Designing a minibinder against a bacterial alcohol dehydrogenase-like domain

The surface that the binder covers is mostly helical and edged by loops, with nonpolar side chains lying among polar and charged ones. It belongs to a bacterial Fe-containing alcohol dehydrogenase-like C-terminal domain-containing protein, and the sequence shown may be just one domain of it. All structures and binding effects here come from computation, and none is an experimental result.

Target: MHSMAHQLGSEYDLPHGATNAILLPYVMEFNMEACPEKFANIAKAMGVDTSAAKSIEEAAKMAVDAVRKLSKQVGIPSLKETAFNPADVEKLAEQAMRDVCTGGNPREVTKEDIMNLYMKAYEG

Starting binder, 92 residues: SLERRKEFKERAKRIARKAIRLLKKNGKDSSVPENILEYFDENDYRDAMFLDEILIQLMALYQNAKDQMPPSSDLSSFLEDVKELLMEVASQ

Folding the sequences together gives this model.
């Protein structure tokens, strides 16, 4: 979902490196149902103990939760801490949709999905 | 783009090796960076999420070292190296 980060950089002149990192946990949460095995493997590599997980989907969620925690620990800001304006969310989602066809996302994406992802990243 | 992904993978592996040396030198558990190094050896950089996976593993390397080590110049230098690469990958 790098198109979402690209629109933030274009619209607000945000630090380009920060925008992908800000969005990462929310994009993972959106995509975890499409590739739960990959996410479970990521969790294991990170040192997350997934042995208590009752399903592959639960292990994938543990990866998402771990990334959220890591993002805060390493100092990645929330979208609220940037110049992002929630009033622009529909415009940004429309612009991101034009770019989404670069084929990078494991799940199909709608404009509404992108709007929700921006707002989740904003609310922290 | 594929050339850049190869470069980021190799740089991330170098950081994982640096973490292993730092942790072992200080008598700390190096299993997390060892697992991450193995993960990069087994995964295809052509995967749609590969750059995101690098971001995740760099964050894990950062925090794992920080959690185990007392403040020191060696730790600070390592954390700066990790954060520099992390931000560069995130800018893609």
């Amino acid at each position: 979902m790098h198109s979402m980060a690209h629109q933030l950089g274009s619209e607000y002149d945000l630090p380009h490196g920060a925008t992908n990192a800000i969005l990462l946990p929310y994009v993972m949460e959106f995509n975890m149902e499409a590739c739960p095995e990959k996410f479970a493997n990521i969790a294991k590599a990170m040192g997350v103990d997934t042995s208590a997980a009752k399903s592959i989907e639960e292990a994938a969620k543990m990866a998402v939760d771990a990334v959220r925690k890591l993002s805060k620990q390493v100092g990645i800001p929330s979208l609220k801490e940037t110049a992002f304006n929630p009033a622009d969310v529909e415009k940004l989602a429309e612009q991101a949709m034009r770019d989404v066809c670069t084929g990078g996302n494991p799940r199909e994406v709608t404009k509404e999905d992108i709007m929700n992802l921006y707002m989740k990243a904003y609310e922290g | 783009s594929l050339e850049r992904r190869k470069e980021f993978k190799e740089r991330a592996k170098r950081i994982a090796r640096k973490a292993i040396r730092l942790l072992k030198k200080n008598g700390k558990d190096s299993s997390v960076p060892e697992n991450i190094l193995e993960y990069f050896d087994e995964n295809d950089y052509r995967d749609a999420m590969f750059l995101d996976e690098i971001l995740i593993q760099l964050m894990a390397l950062y925090q794992n070292a920080k959690d185990q080590m007392p403040p020191s110049s060696d730790l600070s230098s390592f954390l700066e190296d990790v954060k520099e690469l992390l931000m560069e990958v995130a800018s893609q």

At the outset, the binder's third helix lies along the target's Leu24, Ile42, Met46, Leu70 and Val74. The loop before that helix meets the target's Lys38, while the second and fourth helices flank the site. Each variant changes the binder and is compared with the incumbent, the best design so far.

1. Q63H brings a predicted gain. Gln63, on the binder's third helix, rests against the target's Leu70 and Gln73. Histidine keeps both contacts and adds a hydrogen bond to Gln73, which probably explains the benefit: its ring offers both a flat surface and polar nitrogens. This variant becomes the incumbent.

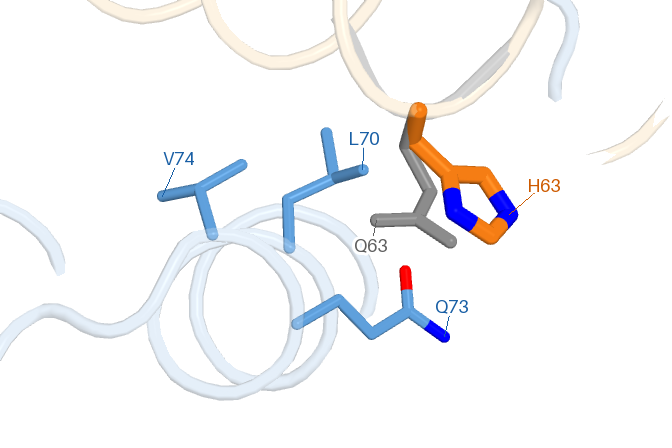
Q63H beside the target's Leu70, Gln73 and Val74, with the old side chain in gray, the new one in orange and target residues in blue. The close-ups each come from a single predicted structure, whose polar contacts are dashed; the text counts only contacts that most of the models share.

2. With D52E/E53Q/I56H/M59G, computed binding goes down sharply, and no reliable placement emerges. All four changes fall in the third helix. In the incumbent, Glu53 forms a salt bridge with the target's Lys38, Ile56 sits among its Met28, Ile42, Met46 and Val67, and Met59 covers its Leu70 and Val74. Losing a charge, putting a polar ring in a greasy pocket and removing a side chain could each do harm, but their shares cannot be separated.

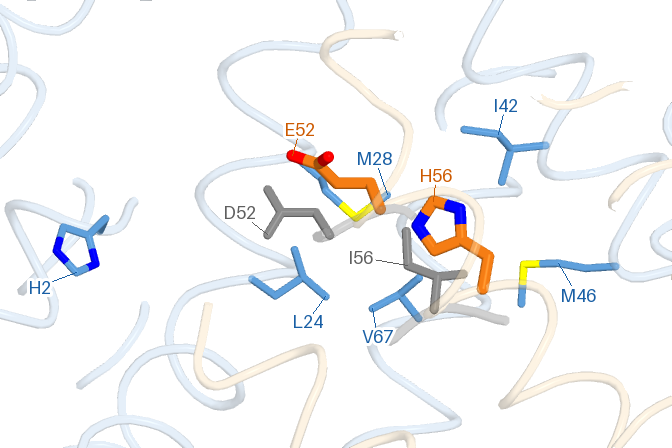
I56H and D52E with the target's His2, Leu24, Met28, Ile42, Met46 and Val67.

3. The modelled interface deteriorates with V32S/N43F/Y62M/H63D. Binder Asp63 still touches the target's Leu70 but loses Gln73, perhaps because it is too short. Met62 keeps the tyrosine's contact with target Val74, while Ser32 and Phe43 offer little. Farther away, the salt bridge from binder Glu53 to Lys38 disappears, so the damage may extend beyond the changed positions.

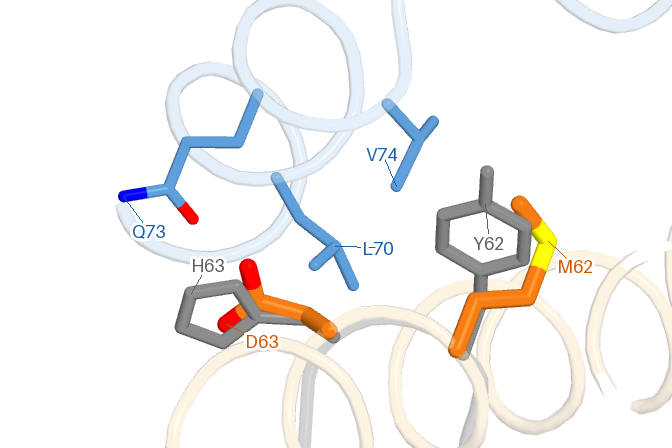
H63D and Y62M near the target's Leu70, Gln73 and Val74.

4. A48P/H63Q/A90L gives a predicted loss. Leu90, on the binder's fourth helix, keeps the alanine's contact with target Gly17 and its backbone hydrogen bond to Asn20, and also reaches Ala21. Pro48 meets target Gly104 as alanine does. However, Gln63 gives up the hydrogen bond to Gln73, and binder Lys83 loses one to the backbone of target Val74. These losses may outweigh the extra packing.

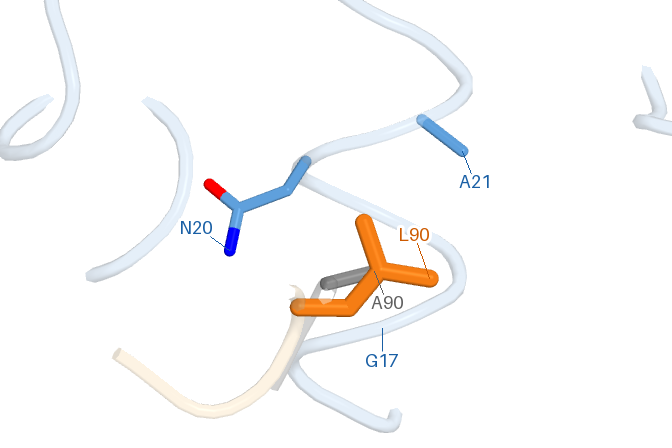
A90L next to the target's Gly17, Asn20 and Ala21.

5. Predicted affinity falls with D52E alone. Asp52, early in the binder's third helix, touches the target's Leu24 and hydrogen-bonds to its His2. Glutamate keeps Leu24 and reaches Met1, but the hydrogen bond is gone. The charge is the same, so the extra methylene seems to position the carboxylate less well.

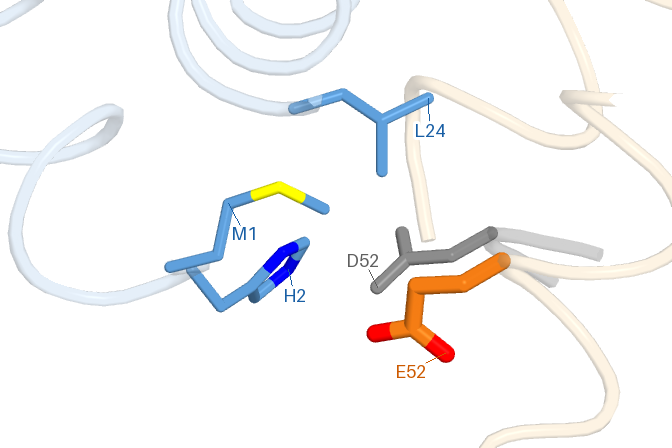
D52E with the target's Met1, His2 and Leu24.

6. I36V/I56V/Y62W/Q92R causes a large predicted loss and leaves the binder's position uncertain. Ile36 and Gln92 only graze the target in the incumbent, so the third-helix changes are likelier causes. Valine may underfill the pocket that holds Ile56, and tryptophan may be too bulky where Tyr62 meets target Val74.

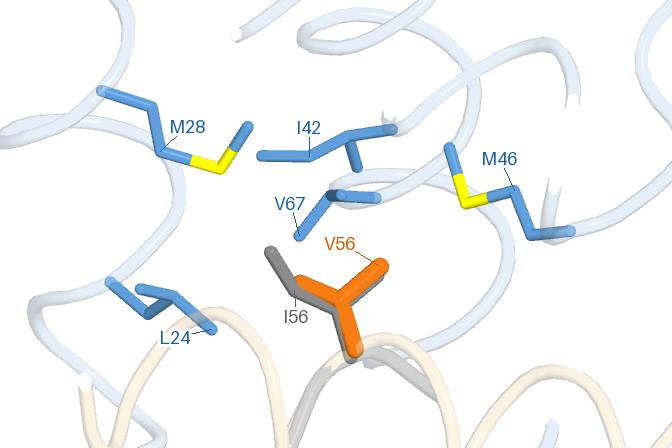
I56V, overlaid on the earlier design's pose, among the target's Leu24, Met28, Ile42, Met46 and Val67.

7. M49L sends computed binding down. Met49, in the loop before the binder's third helix, nestles against the target's Lys38, Phe39 and Pro106. Leucine touches the same residues, so the contacts do not explain the result.

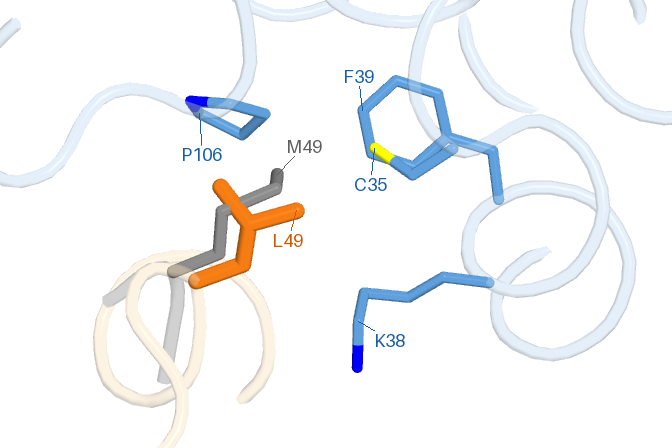
M49L beside the target's Cys35, Lys38, Phe39 and Pro106.

8. Under M49Y, predicted affinity falls steeply. The model no longer settles on a bound arrangement, and this time a single change is responsible. The niche by the target's Phe39 and Pro106 plausibly accepts a flexible chain more readily than a broad, rigid ring with a hydroxyl at its tip.

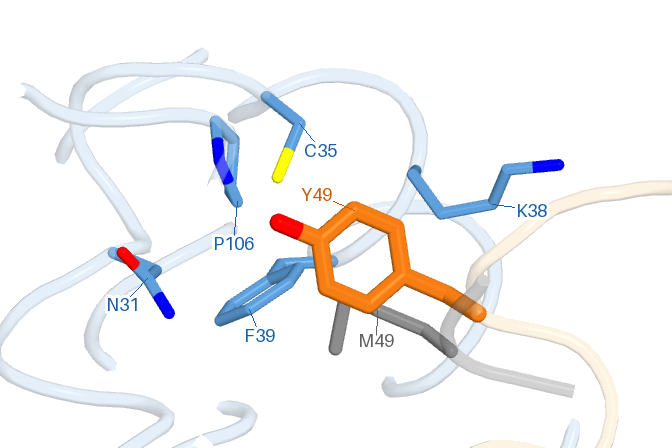
M49Y with the target's Asn31, Cys35, Lys38, Phe39 and Pro106.

9. A48I/E53L/A90L/S91A makes the modelled interface deteriorate badly, with no dependable complex to inspect. Leucine at binder position 53 cannot form the salt bridge to target Lys38, and isoleucine may crowd the loop near target Gly104. Leu90 is compatible with a bound pose in variant 4, so it is a less obvious suspect.

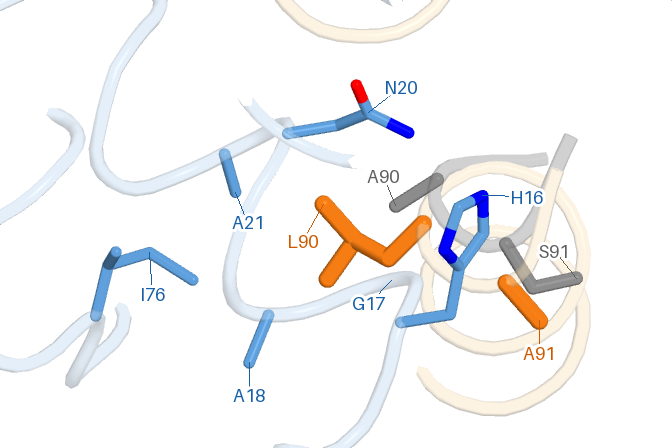
A90L and S91A, overlaid on the earlier design's pose, near the target's His16, Gly17, Ala18, Asn20, Ala21 and Ile76.

10. Computed binding goes up with A48P/L51K/Q57F/L86F. On the binder's third helix, Gln57 only brushes the target's Ile42, Ala45 and Met46, whereas Phe57 lies firmly against them. On the fourth, Phe86 reaches target Ala21 and Ile76, where leucine has no lasting contact. Pro48 and Lys51 do not engage the target consistently. The added nonpolar coverage probably outweighs the loss of hydrogen bonds from binder Asp52 and Lys83, though neither ring is tested alone. All four changes pass into the new incumbent.

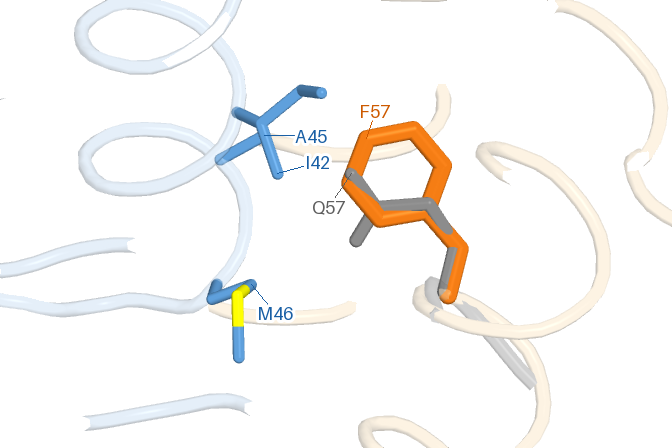
Q57F with the target's Ile42, Ala45 and Met46.

11. Y39L/L55A/F57Y/S91Q produces a heavy predicted loss, and the docking becomes unreliable. Tyr39, on the binder's second helix, covers the target's Asn41, Ile42 and Ala45, and binder Leu55 touches target Leu24. Shrinking both probably strips away packing, while tyrosine at 57 brings a hydroxyl to a nonpolar patch. Any of these could contribute.

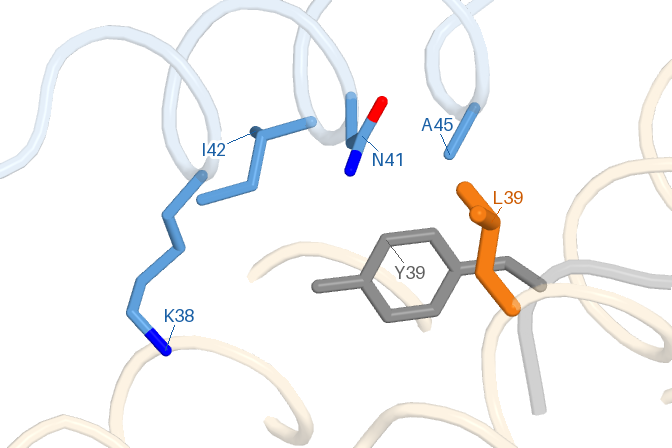
Y39L beside the target's Lys38, Asn41, Ile42 and Ala45.

12. Predicted affinity falls a long way with M49F/A90Y/S91L. Binder Phe49 keeps the target's Lys38 but loses Phe39. Tyr90 trades the alanine's partners, Gly17 and Asn20, for target Ala18, Ala21 and Ile76, while Leu91 just skims Pro15. Along the third helix, binder Ile56 loses Met28 and gains Leu24, and Glu53 and Leu55 lose packing. The bulkier side chains may be shifting the binder out of its seat.

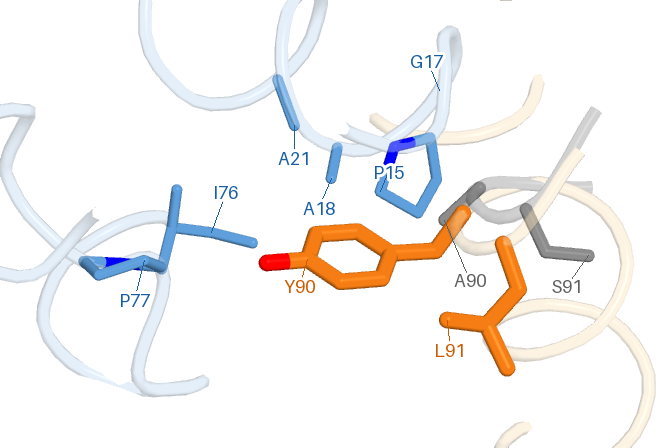
A90Y and S91L, with the old binder overlaid on the new pose, near the target's Pro15, Gly17, Ala18, Ala21, Ile76 and Pro77.

13. M49L, now made in the newer incumbent, leaves computed binding essentially level. Methionine here touches the target's Lys38 and Phe39. Leucine touches Cys35, Phe39 and Pro106, while binder Asp47 leans more closely on Lys38, so the exchanges may cancel. Set beside variant 7, this suggests that the cost of a change depends on its surroundings. Met49 stays.

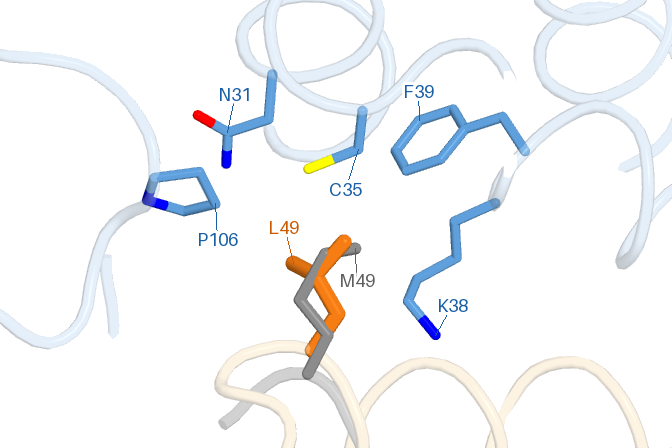
M49L with the target's Asn31, Cys35, Lys38, Phe39 and Pro106.

14. D47N/D52A/E53D results in a predicted loss. Neutral Asn47 cannot keep the binder loop's salt bridge to target Lys38. Asp53 preserves its own bridge but no longer reaches target Ile42, and Ala52 retains little contact with Leu24. A new hydrogen bond from binder Tyr39 to Lys38 apparently fails to make up for the reduced charge and packing.

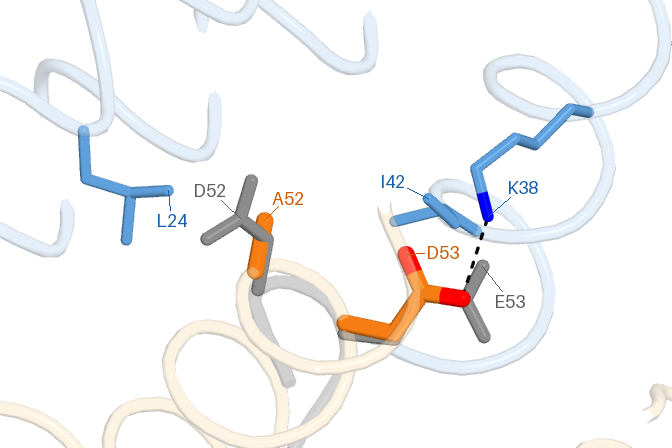
E53D and D52A with the target's Leu24, Lys38 and Ile42.

15. With N35F, the modelled interface deteriorates. Asn35, on the binder's second helix, touches the target's Ala45, and phenylalanine extends that contact to Gly47. Yet binder Ile56 loses target Ile42. A ring at the rim may be loosening the fit at the centre.

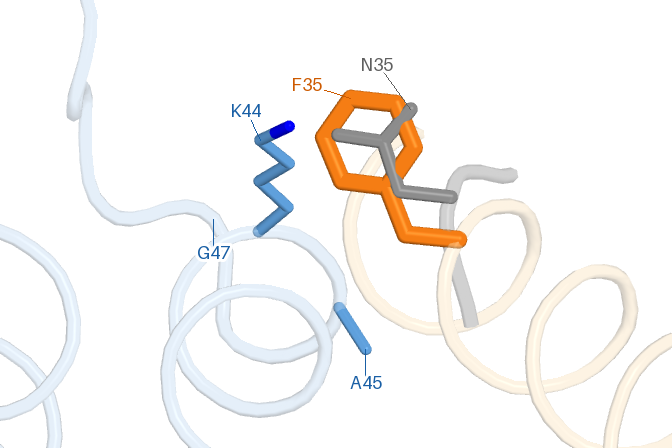
N35F next to the target's Lys44, Ala45 and Gly47.

16. V32P/Y39I/M59Y drives computed binding far down, without a trustworthy pose. Proline may distort the binder's second helix, and isoleucine lacks the broad face of Tyr39. Tyrosine may also fit poorly where Met59 lies against the target's Leu70, Ser71 and Val74. The variant does not distinguish among these explanations.

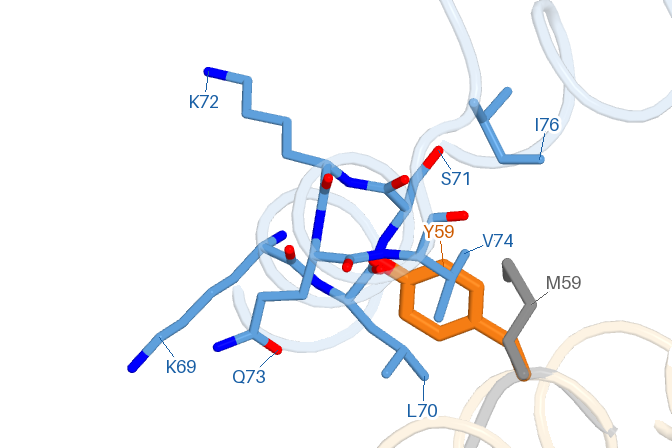
M59Y, overlaid on the earlier design's pose, by the target's Lys69 through Val74 and Ile76.

17. Predicted affinity falls with F57W. Binder Phe57 covers the target's Ile42, Ala45 and Met46, but tryptophan finds no stable contact. Binder Tyr39 and Glu53 also lose Ile42, and Met59 loses target Ser71. The larger ring system appears too big for this patch and may displace its neighbours.

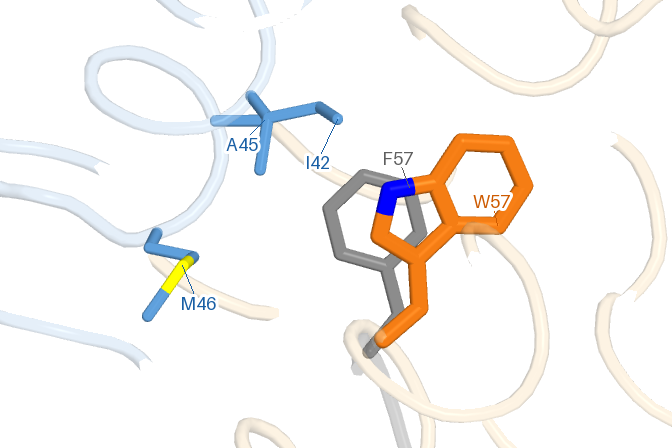
F57W with the target's Ile42, Ala45 and Met46.

18. K9Y/H63Q/A90L yields a predicted gain. Binder Leu90 gives up the alanine's backbone hydrogen bond to target Asn20 but reaches Leu8 and Ala21 as well as Gly17. Binder Ile56 gains Leu24, Met59 gains Ile76 and Tyr62 gains Met4, although some other packing is lost, along with the hydrogen bond from position 63. Tyr9, on the first helix, has no persistent target contact. H63Q and A90L also appear in variant 4, which loses ground, so the difference may lie in the newer background or an indirect effect of Tyr9. All three changes are carried forward.

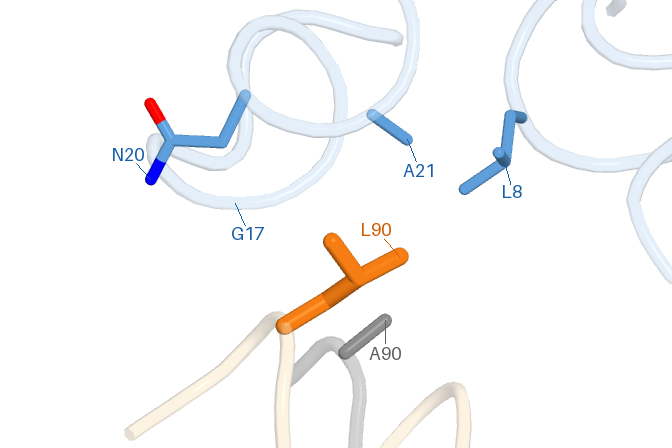
A90L beside the target's Leu8, Gly17, Asn20 and Ala21.

Variant 18 is the best design overall. It differs from the start by K9Y/A48P/L51K/Q57F/L86F/A90L, with position 63 back at glutamine. Its predicted binding is far better than the starting design's, and its interface is modelled with confidence.

Final binder: SLERRKEFYERAKRIARKAIRLLKKNGKDSSVPENILEYFDENDYRDPMFKDEILIFLMALYQNAKDQMPPSSDLSSFLEDVKELFMEVLSQ

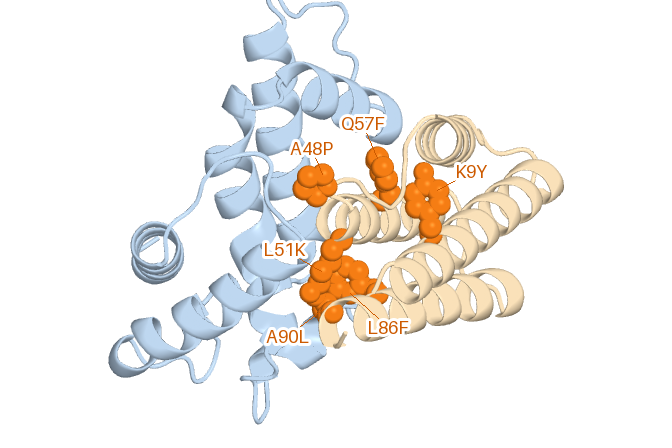
The whole final complex, with the target in pale blue, the binder in pale orange and side chains that differ from the start as orange spheres.

For this target, the predictions favor a nonpolar core on the binder's third helix. Ile56 fills the pocket formed by the target's Leu24, Met28, Ile42, Met46 and Val67, Phe57 covers Ile42, Ala45 and Met46, and Met59 spans Met4, Leu70, Val74 and Ile76. On the flanks, the favored design places Tyr39 over target Asn41, Ile42 and Ala45, Phe86 against Met4, and Leu90 by Leu8, Gly17 and Ala21. Support for most of these comes from contacts and combined changes rather than single tests.

The predictions also favor acidic side chains at binder positions 47 and 53 facing target Lys38, aspartate at 52, and methionine at 49, where leucine is at best neutral. Histidine at 63 helps in the starting background but is not essential. They argue against rings at 35 and 49, tryptophan at 57, glutamate at 52 and, less directly, smaller or more polar side chains in the core.